# Side-chain changes in an antibody Fv designed against a minor tail protein

The target is a minor tail protein, possibly a single domain of it. The site is a face of β-strands and their flanking loops, where valines and threonines lie beside a tyrosine and several charged side chains.

Target sequence: MTTVKQHKRSYANYLGSLGGTPEEPKNTVAPSITGTAQVGGTLTSNGGTWTGRPTPNLSRVWSAGGVVIVGATGLTYDPIVGDIGKTITVSVTGYSHEGRVTVTSIATTAVIGAE

Starting Fv: VH: QVQLQESGPGLVKPSETLSVTCTVSGGSISSAYVEWGWIRQPPGKGLEWIGSILNGALTFYNPSLKSRVTISVDTSKNQFSLKLSSVTAADTAVYYCARTRLDEINGRGVYEPTWFEHWGQGTLVTVSS VL: DIQMTQSPSTLSASVGDSVTITCRASQSVSSKLAWYQQKPGKAPKLLIYKASSLQSGVPSRFSGSGSGTEFTLTISSLQPDDFATYYCQQDRFTPFTFGQGTKLEIK

Modelled complex:
Amino acid sequence: MTTVKQHKRSYANYLGSLGGTPEEPKNTVAPSITGTAQVGGTLTSNGGTWTGRPTPNLSRVWSAGGVVIVGATGLTYDPIVGDIGKTITVSVTGYSHEGRVTVTSIATTAVIGAE
Amino acid sequence: QVQLQESGPGLVKPSETLSVTCTVSGGSISSAYVEWGWIRQPPGKGLEWIGSILNGALTFYNPSLKSRVTISVDTSKNQFSLKLSSVTAADTAVYYCARTRLDEINGRGVYEPTWFEHWGQGTLVTVSS
Amino acid sequence: DIQMTQSPSTLSASVGDSVTITCRASQSVSSKLAWYQQKPGKAPKLLIYKASSLQSGVPSRFSGSGSGTEFTLTISSLQPDDFATYYCQQDRFTPFTFGQGTKLEIK
């Protein structure tokens, strides 16, 4: 096997694995939240539907009352007492080397106290 | 308005870790749709983006530095910090912190990265024995 | 990475002149291009964003144009305060990258 032959094949495989022209991330269905906005409850994020080449990576952060909850990056969030009276959103960032887009969910109802 | 101020060690020995901290005033490090960045400039040379942290959570690093760089946030002090490990003389530079606000597309809660409109004054870090 | 190439590297001009600085990207960055002014010992200052939008508080003698791979910064009727170094920066792709700079010197 020659080095020239190997490079040409690798380049062709790279283009084929991308499935066509590189494309920036786009959100086609918005992120959403399900679950109970209540202390002791669990909110679950859905990242929405995304297109792009390569397929975007998704990252998320939760916010309460429009203020980022630093460190709250998981698929779920459990509201705390400090959240009572605030609405919860999740912001999802789709990213790749072709770009970045951040989209925020519709807010939950205001967090209520435990039952 | 938002103000940014860098503080750093001044001098770091080769192979050690460079650490610079940016203190934010007139705004919150936890503001939504804000990206906090680090840019450096070797004396007499051009600008190089080091990395950024988006919404206090998602980091993006320059691939040329990725294995050596960490950006973190301390919300209790309203600060974000840069650590650059295994430094050499090539890492001597003025280090700037900067802020950008994501640009909203179509008014529909869709945001993209933008330009750096707020900069600190910079702090020189020299790597020397 | 997107290479940003400015020309000229150095430009000499007199107060009252009009000058143009060019920035070329190695691939299309659409209109995601910013221009900065930097004076010695100071941080960069944003002048133009989105290729042609003037930042608040920047004099109207500064203007930007271009899209895709080729961009220009034009400074009409140069003032003494305009002698500085100018950088372009693309913000389309990570890593964000800067041109090497254009030093505008008094003649």

All structures and outcomes here reflect a prediction model's view of the interface, and none is a laboratory measurement. Binder residues are marked HC (heavy chain) or LC (light chain) and are numbered sequentially along each chain, not by an antibody scheme. Each mutant is built on and compared with the reference, the best design up to that point.

## Heavy-chain loops on the strand face

Given HC N55R, the model would expect greatly diminished binding. In the reference, this CDR-H2 asparagine rests against target V61 and V68, whereas the mutant has no reliable pose. A long, charged arginine is probably hard to accommodate against these nonpolar valines.

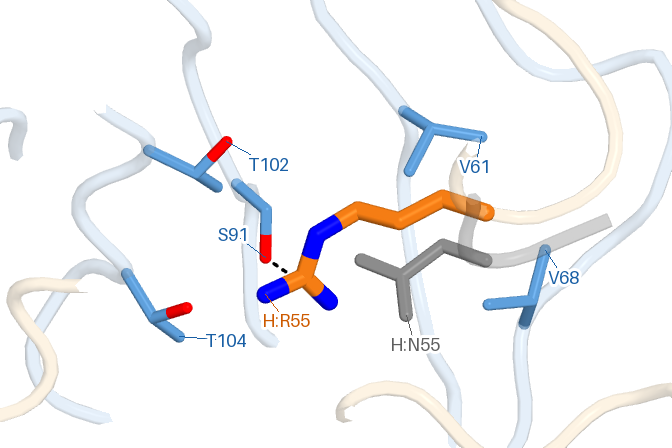
HC N55R near target V61, V68, S91, T102 and T104, with the old side chain in gray, the new one in orange and target residues in blue. Only one of the repeated predictions is pictured each time, with dashes for its possible hydrogen bonds; only those that persist from model to model count as bonds in the text.

Predicted affinity for the HC L102T variant goes down. The CDR-H3 leucine only grazes target T102, and threonine makes no persistent contact. HC N55 trades its valine packing for a hydrogen bond to target T102, and HC Y111 stops packing against that threonine. New salt bridges from LC K32 to target E24 and from LC R92 to target E98 do not compensate. The leucine may help to position its neighbors.

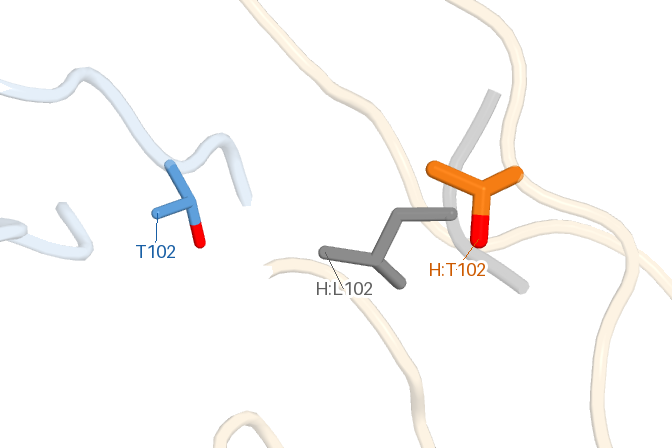
HC L102T beside target T102.

If HC L54M/G56A/F60L/L102P is tested, it should come out behind the reference. In CDR-H2, HC M54 packs against target R100 and HC A56 brushes target V68 and V70, but HC L60 only skims target Y95 and R100, where phenylalanine packed. HC P102 loses the leucine's slight contact. Elsewhere, HC N55 leaves target V68 and HC Y111 no longer packs against target T102. This mutant cannot show which mutation is responsible.

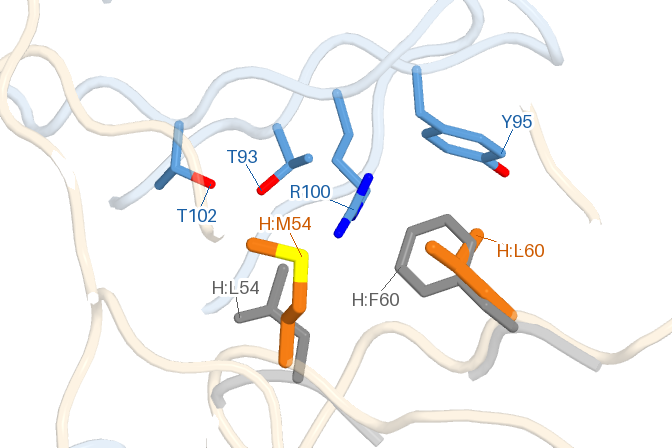
HC L54M and F60L with target T93, Y95, R100 and T102.

Carrying HC E35M, the binder is predicted to interact far more weakly than the reference. The CDR-H1 glutamate forms a salt bridge with target R100, and with methionine the model cannot settle on a pose. Methionine is similar in length but uncharged, which suggests that the charge pair anchors the interface.

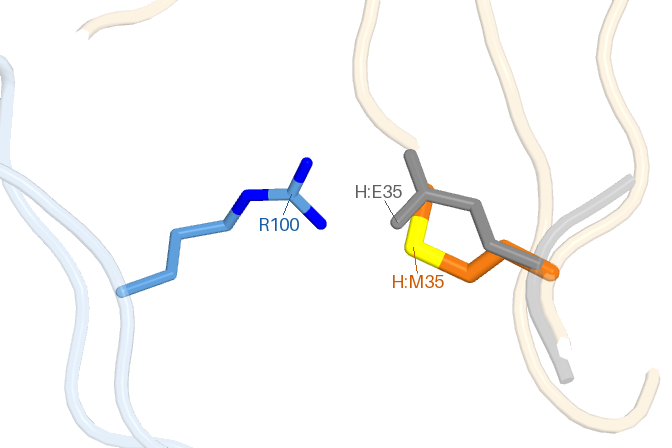
HC E35M, overlaid on the reference pose, with target R100.

Given HC G56A, the model would expect improved binding, and this mutant becomes the reference. The CDR-H2 glycine lies just within reach of target V70, and alanine lightly touches both V68 and V70. So small a change in contact explains little, although a methyl group suits these valines and may also stiffen the loop. The earlier loss with HC L54M/G56A/F60L/L102P therefore probably involves the other mutations.

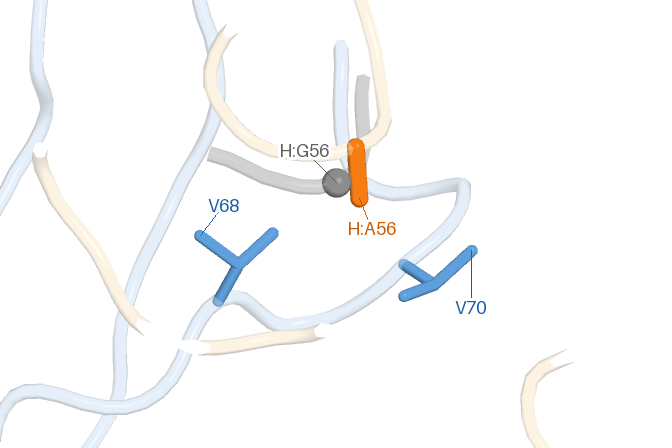
HC G56A next to target V68 and V70.

## CDR-H3 and the surface around target Y95

Predicted affinity for the HC R101H variant stays about the same, and the reference is unchanged. Neither arginine nor histidine at this CDR-H3 position has a lasting contact with the target, so the positive charge appears dispensable.

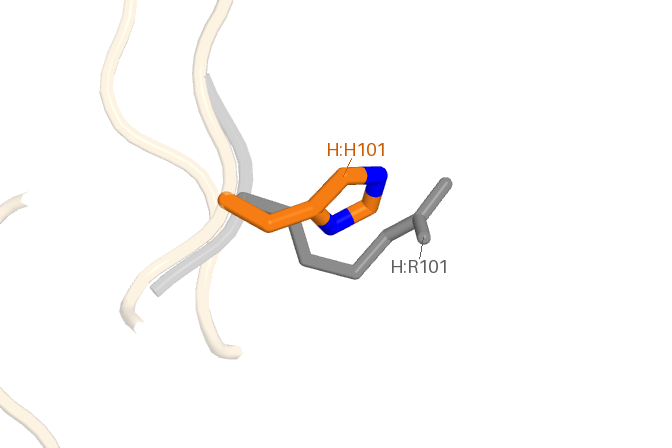
HC R101H, with no target residue near enough to be drawn.

If HC F60L is tested, it should come out roughly level with the reference, which is retained. Phenylalanine packs against target Y95 and R100. Leucine keeps Y95, while LC F96 takes up packing against R100. LC K32 also replaces LC R92 as the partner of target E24, and HC N55 loses target V61. A smaller hydrophobic side chain seems sufficient at HC 60.

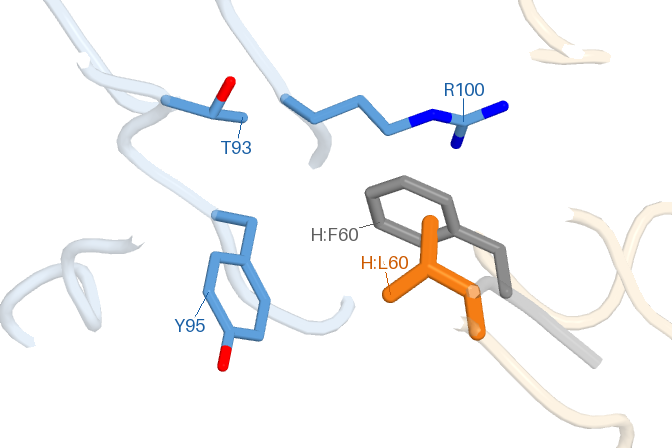
HC F60L with target T93, Y95 and R100.

Carrying HC L58Y/Y111V and LC F93R/F96W, the binder is expected to form a much weaker complex than the reference. In the reference, HC L58 lies across target S59, T93 and Y95, HC Y111 pairs backbones with target T102, LC F93 packs against target E98, and LC F96 grazes target R100. The mutant yields no dependable pose. Larger rings at HC 58 or LC 96 could crowd the interface, but no single mutation can be blamed.

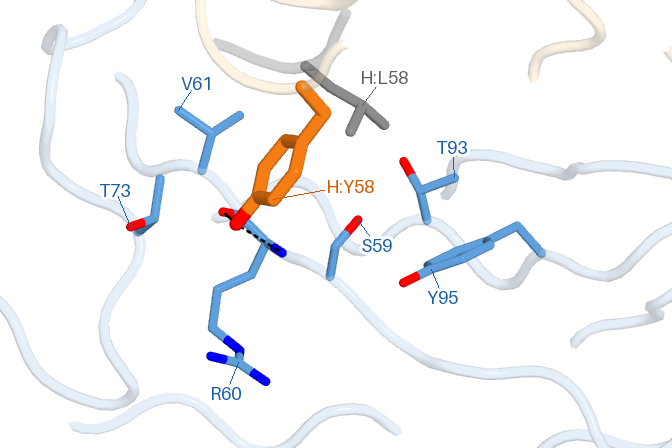
HC L58Y among target S59, R60, V61, T73, T93 and Y95.

## CDR-H1

Given HC Y33N, the model would expect better binding, and the mutation is carried forward. Tyrosine packs against target T104 and hydrogen-bonds to it, whereas asparagine only lightly touches target S91, T102 and T104. These contacts do not account for the gain. One possibility is that a compact polar side chain fits this hydroxyl-rich patch more easily than a bulky ring.

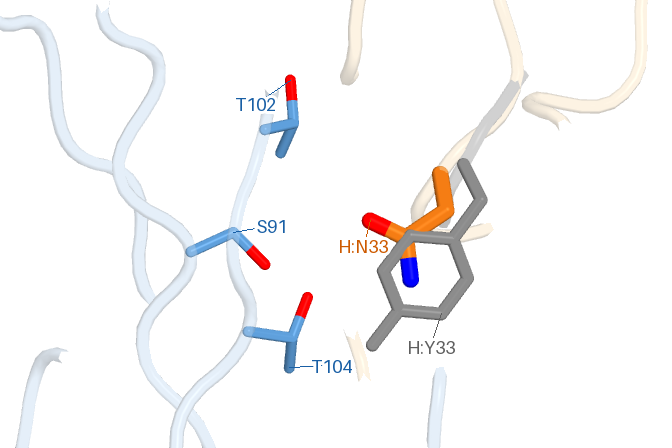
HC Y33N facing target S91, T102 and T104.

Predicted affinity for the HC S30D/S31R/L58V/F60N variant falls steeply. In the reference, HC S30 makes a backbone hydrogen bond with target V68, HC S31 brushes target G66 and V68, and HC L58 and F60 cover target Y95. The mutant cannot be placed with confidence. It brings charges to a largely nonpolar loop and reduces the hydrophobic cover of Y95, and either could be costly.

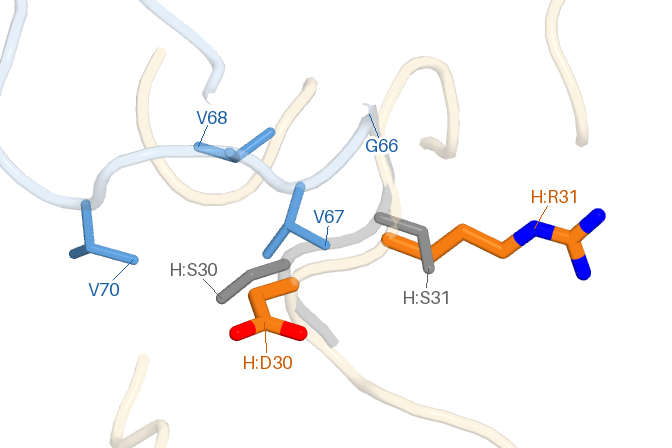
HC S30D and S31R along target G66, V67, V68 and V70.

## CDR-L3

If LC P95D is tested, it should come out ahead of the reference, and it takes over that role. Proline makes no steady contact, while aspartate forms a salt bridge with target R9. The adjacent LC T94 now hydrogen-bonds to the backbone of target S96 and G99 and packs against target H97. The benefit could come from the charge or from the backbone freedom gained by removing proline.

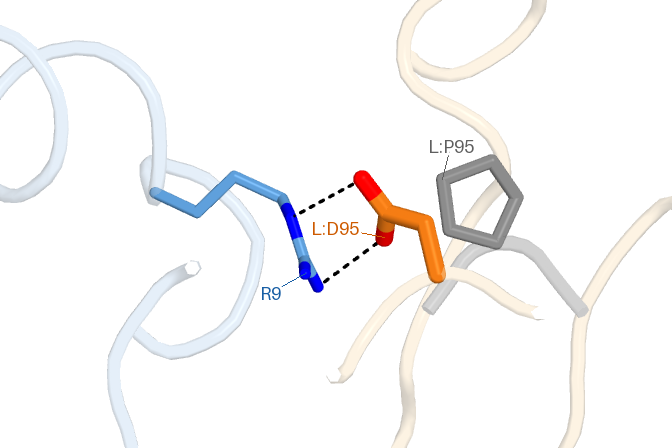
LC P95D and target R9.

Carrying LC D95N, the binder is predicted to match the reference closely, so aspartate stays. The salt bridge to target R9 disappears. LC T94 remains engaged, exchanging packing against target G99 and R100 for a backbone hydrogen bond with target H97, and LC R92 gains a salt bridge with target E98. Because neutral asparagine does about as well, the earlier gain more likely reflects the loss of proline and the repositioning of LC T94 than the charge.

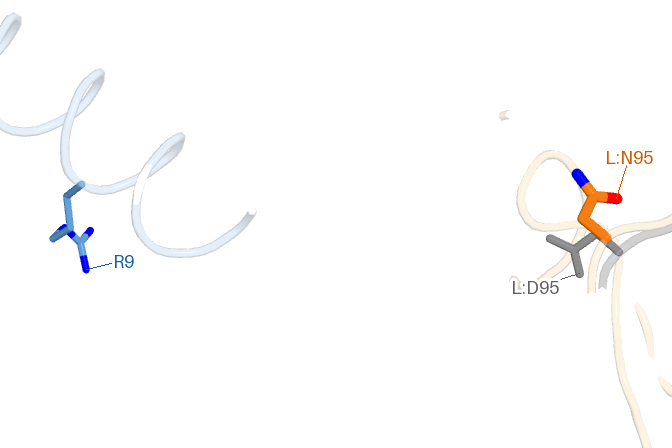
LC D95N and target R9.

## CDR-H3 and neighboring loops

Given HC T100I/R101H/W115Y and LC D91Y, the model would expect improved binding, and all four mutations enter the reference. None of these CDR-H3 and CDR-L3 positions holds a contact with the target, before or after. Elsewhere, HC N33 gains hydrogen bonds to target S91 and T104, and LC K32 pairs with target E24, while HC T75, HC L102 and LC T94 lose some packing. The effect is presumably indirect, through loop shape. HC R101H alone was neutral earlier, and the others are not tested separately.

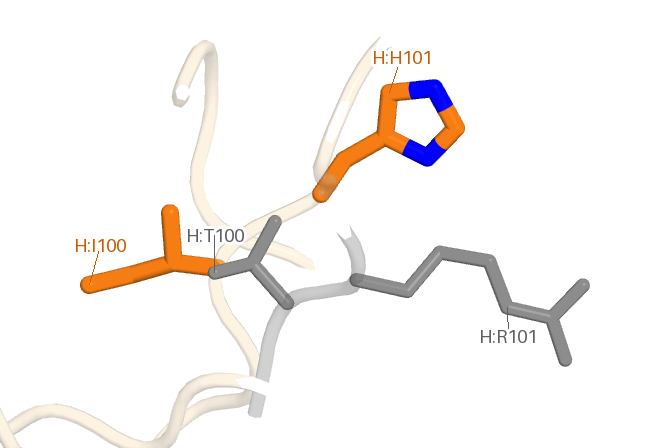
HC T100I and R101H, with no target residue close enough to appear.

Predicted affinity for the variant with HC S31P/Y111T/E117D and LC F93Y is essentially unchanged, and it is not adopted. HC P31 adds a light touch on target V67, while HC A32 stops packing against target G66. LC Y93 packs against target E98 as phenylalanine did, and HC 117 stays out of contact. HC T111 keeps the backbone hydrogen bond with target T102, which evidently does not require the tyrosine ring.

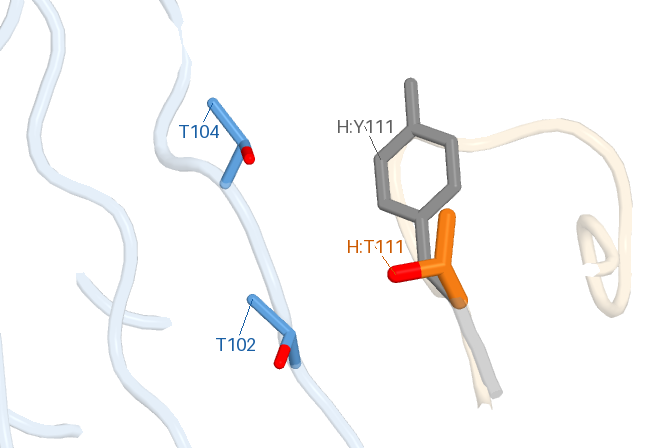
HC Y111T alongside target T102 and T104.

## CDR-H2 at target Y95 and R100

If HC F60D is tested, it should fall behind the reference. Aspartate forms a salt bridge with target R100 but gives up the ring's packing against Y95 and R100. HC L58 also loses target Y95, and HC L54 loses target T93. With HC E35 already available to pair with R100, another carboxylate probably cannot repay the lost hydrophobic packing.

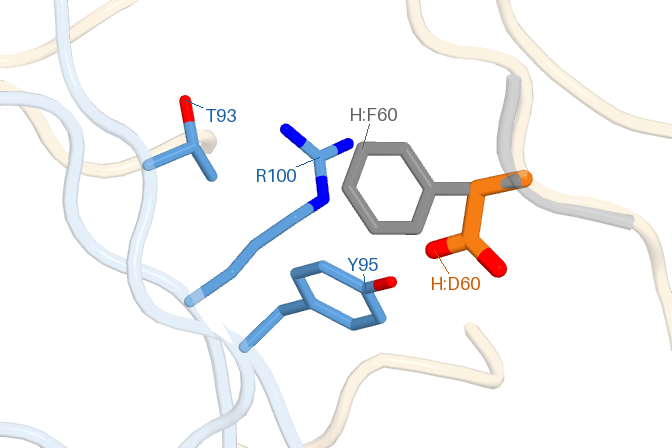
HC F60D with target T93, Y95 and R100.

Carrying HC F60L on this later background, the binder is again predicted to match the reference, and phenylalanine is kept. Leucine now packs against both target Y95 and R100. HC A56 settles against target V68, and HC E112 no longer lies close to the like-charged target E24. Together with the aspartate result, this suggests that hydrophobicity matters more here than aromaticity.

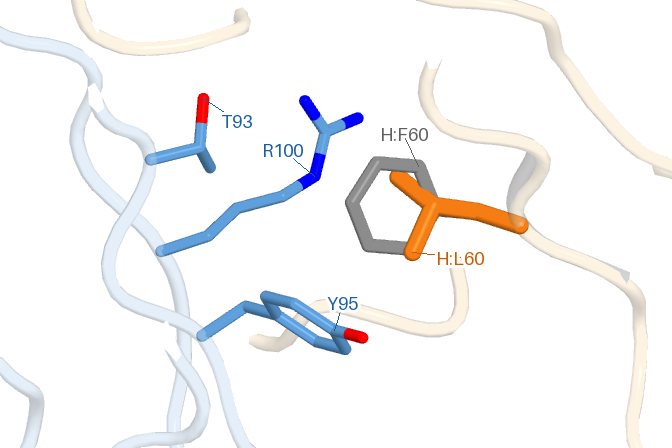
HC F60L against target T93, Y95 and R100.

## What the target wants from a binder

The best design carries HC Y33N/G56A/T100I/R101H/W115Y and LC D91Y/P95D. Its interface is modelled with confidence, and its predicted binding is far better than that of the starting Fv.

Final Fv: VH: QVQLQESGPGLVKPSETLSVTCTVSGGSISSANVEWGWIRQPPGKGLEWIGSILNAALTFYNPSLKSRVTISVDTSKNQFSLKLSSVTAADTAVYYCARIHLDEINGRGVYEPTYFEHWGQGTLVTVSS VL: DIQMTQSPSTLSASVGDSVTITCRASQSVSSKLAWYQQKPGKAPKLLIYKASSLQSGVPSRFSGSGSGTEFTLTISSLQPDDFATYYCQQYRFTDFTFGQGTKLEIK

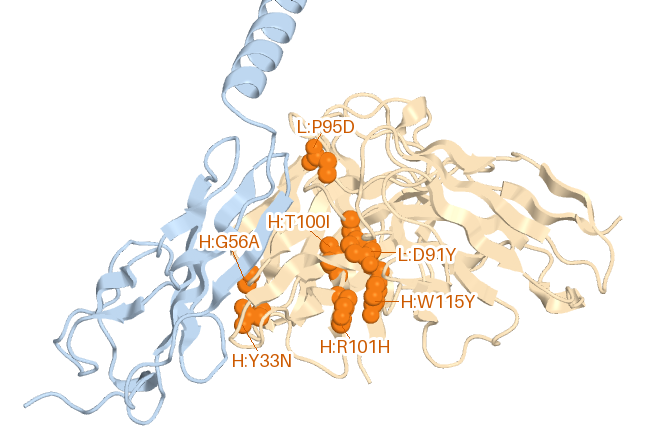
The final complex, with the target in pale blue, the binder in pale orange and side chains that differ from the start as orange spheres.

The predictions favor an acid at HC 35 to pair with target R100, and hydrophobic cover for target Y95 from leucine at HC 58 and phenylalanine or leucine at HC 60. Near target V61, V68 and V70 they favor compact side chains, namely asparagine at HC 55 and alanine at HC 56. A small polar residue at HC 33 suits target S91 and T104.

Backbone hydrogen bonds secure the edges of the modelled site, linking HC S30 and A32 to target V68 and G66, and HC G109 and Y111 to target T104 and T102. On the light chain, the basic LC K32 and R92 meet the acidic patch of target E24 and E98. Aspartate or asparagine at LC 95 is favored over proline, apparently letting LC T94 reach target S96 to G99.

The predictions argue against removing the charge at HC 35, placing arginine at HC 55, exchanging HC L102 for threonine, or giving up hydrophobic packing at HC 60 for a salt bridge.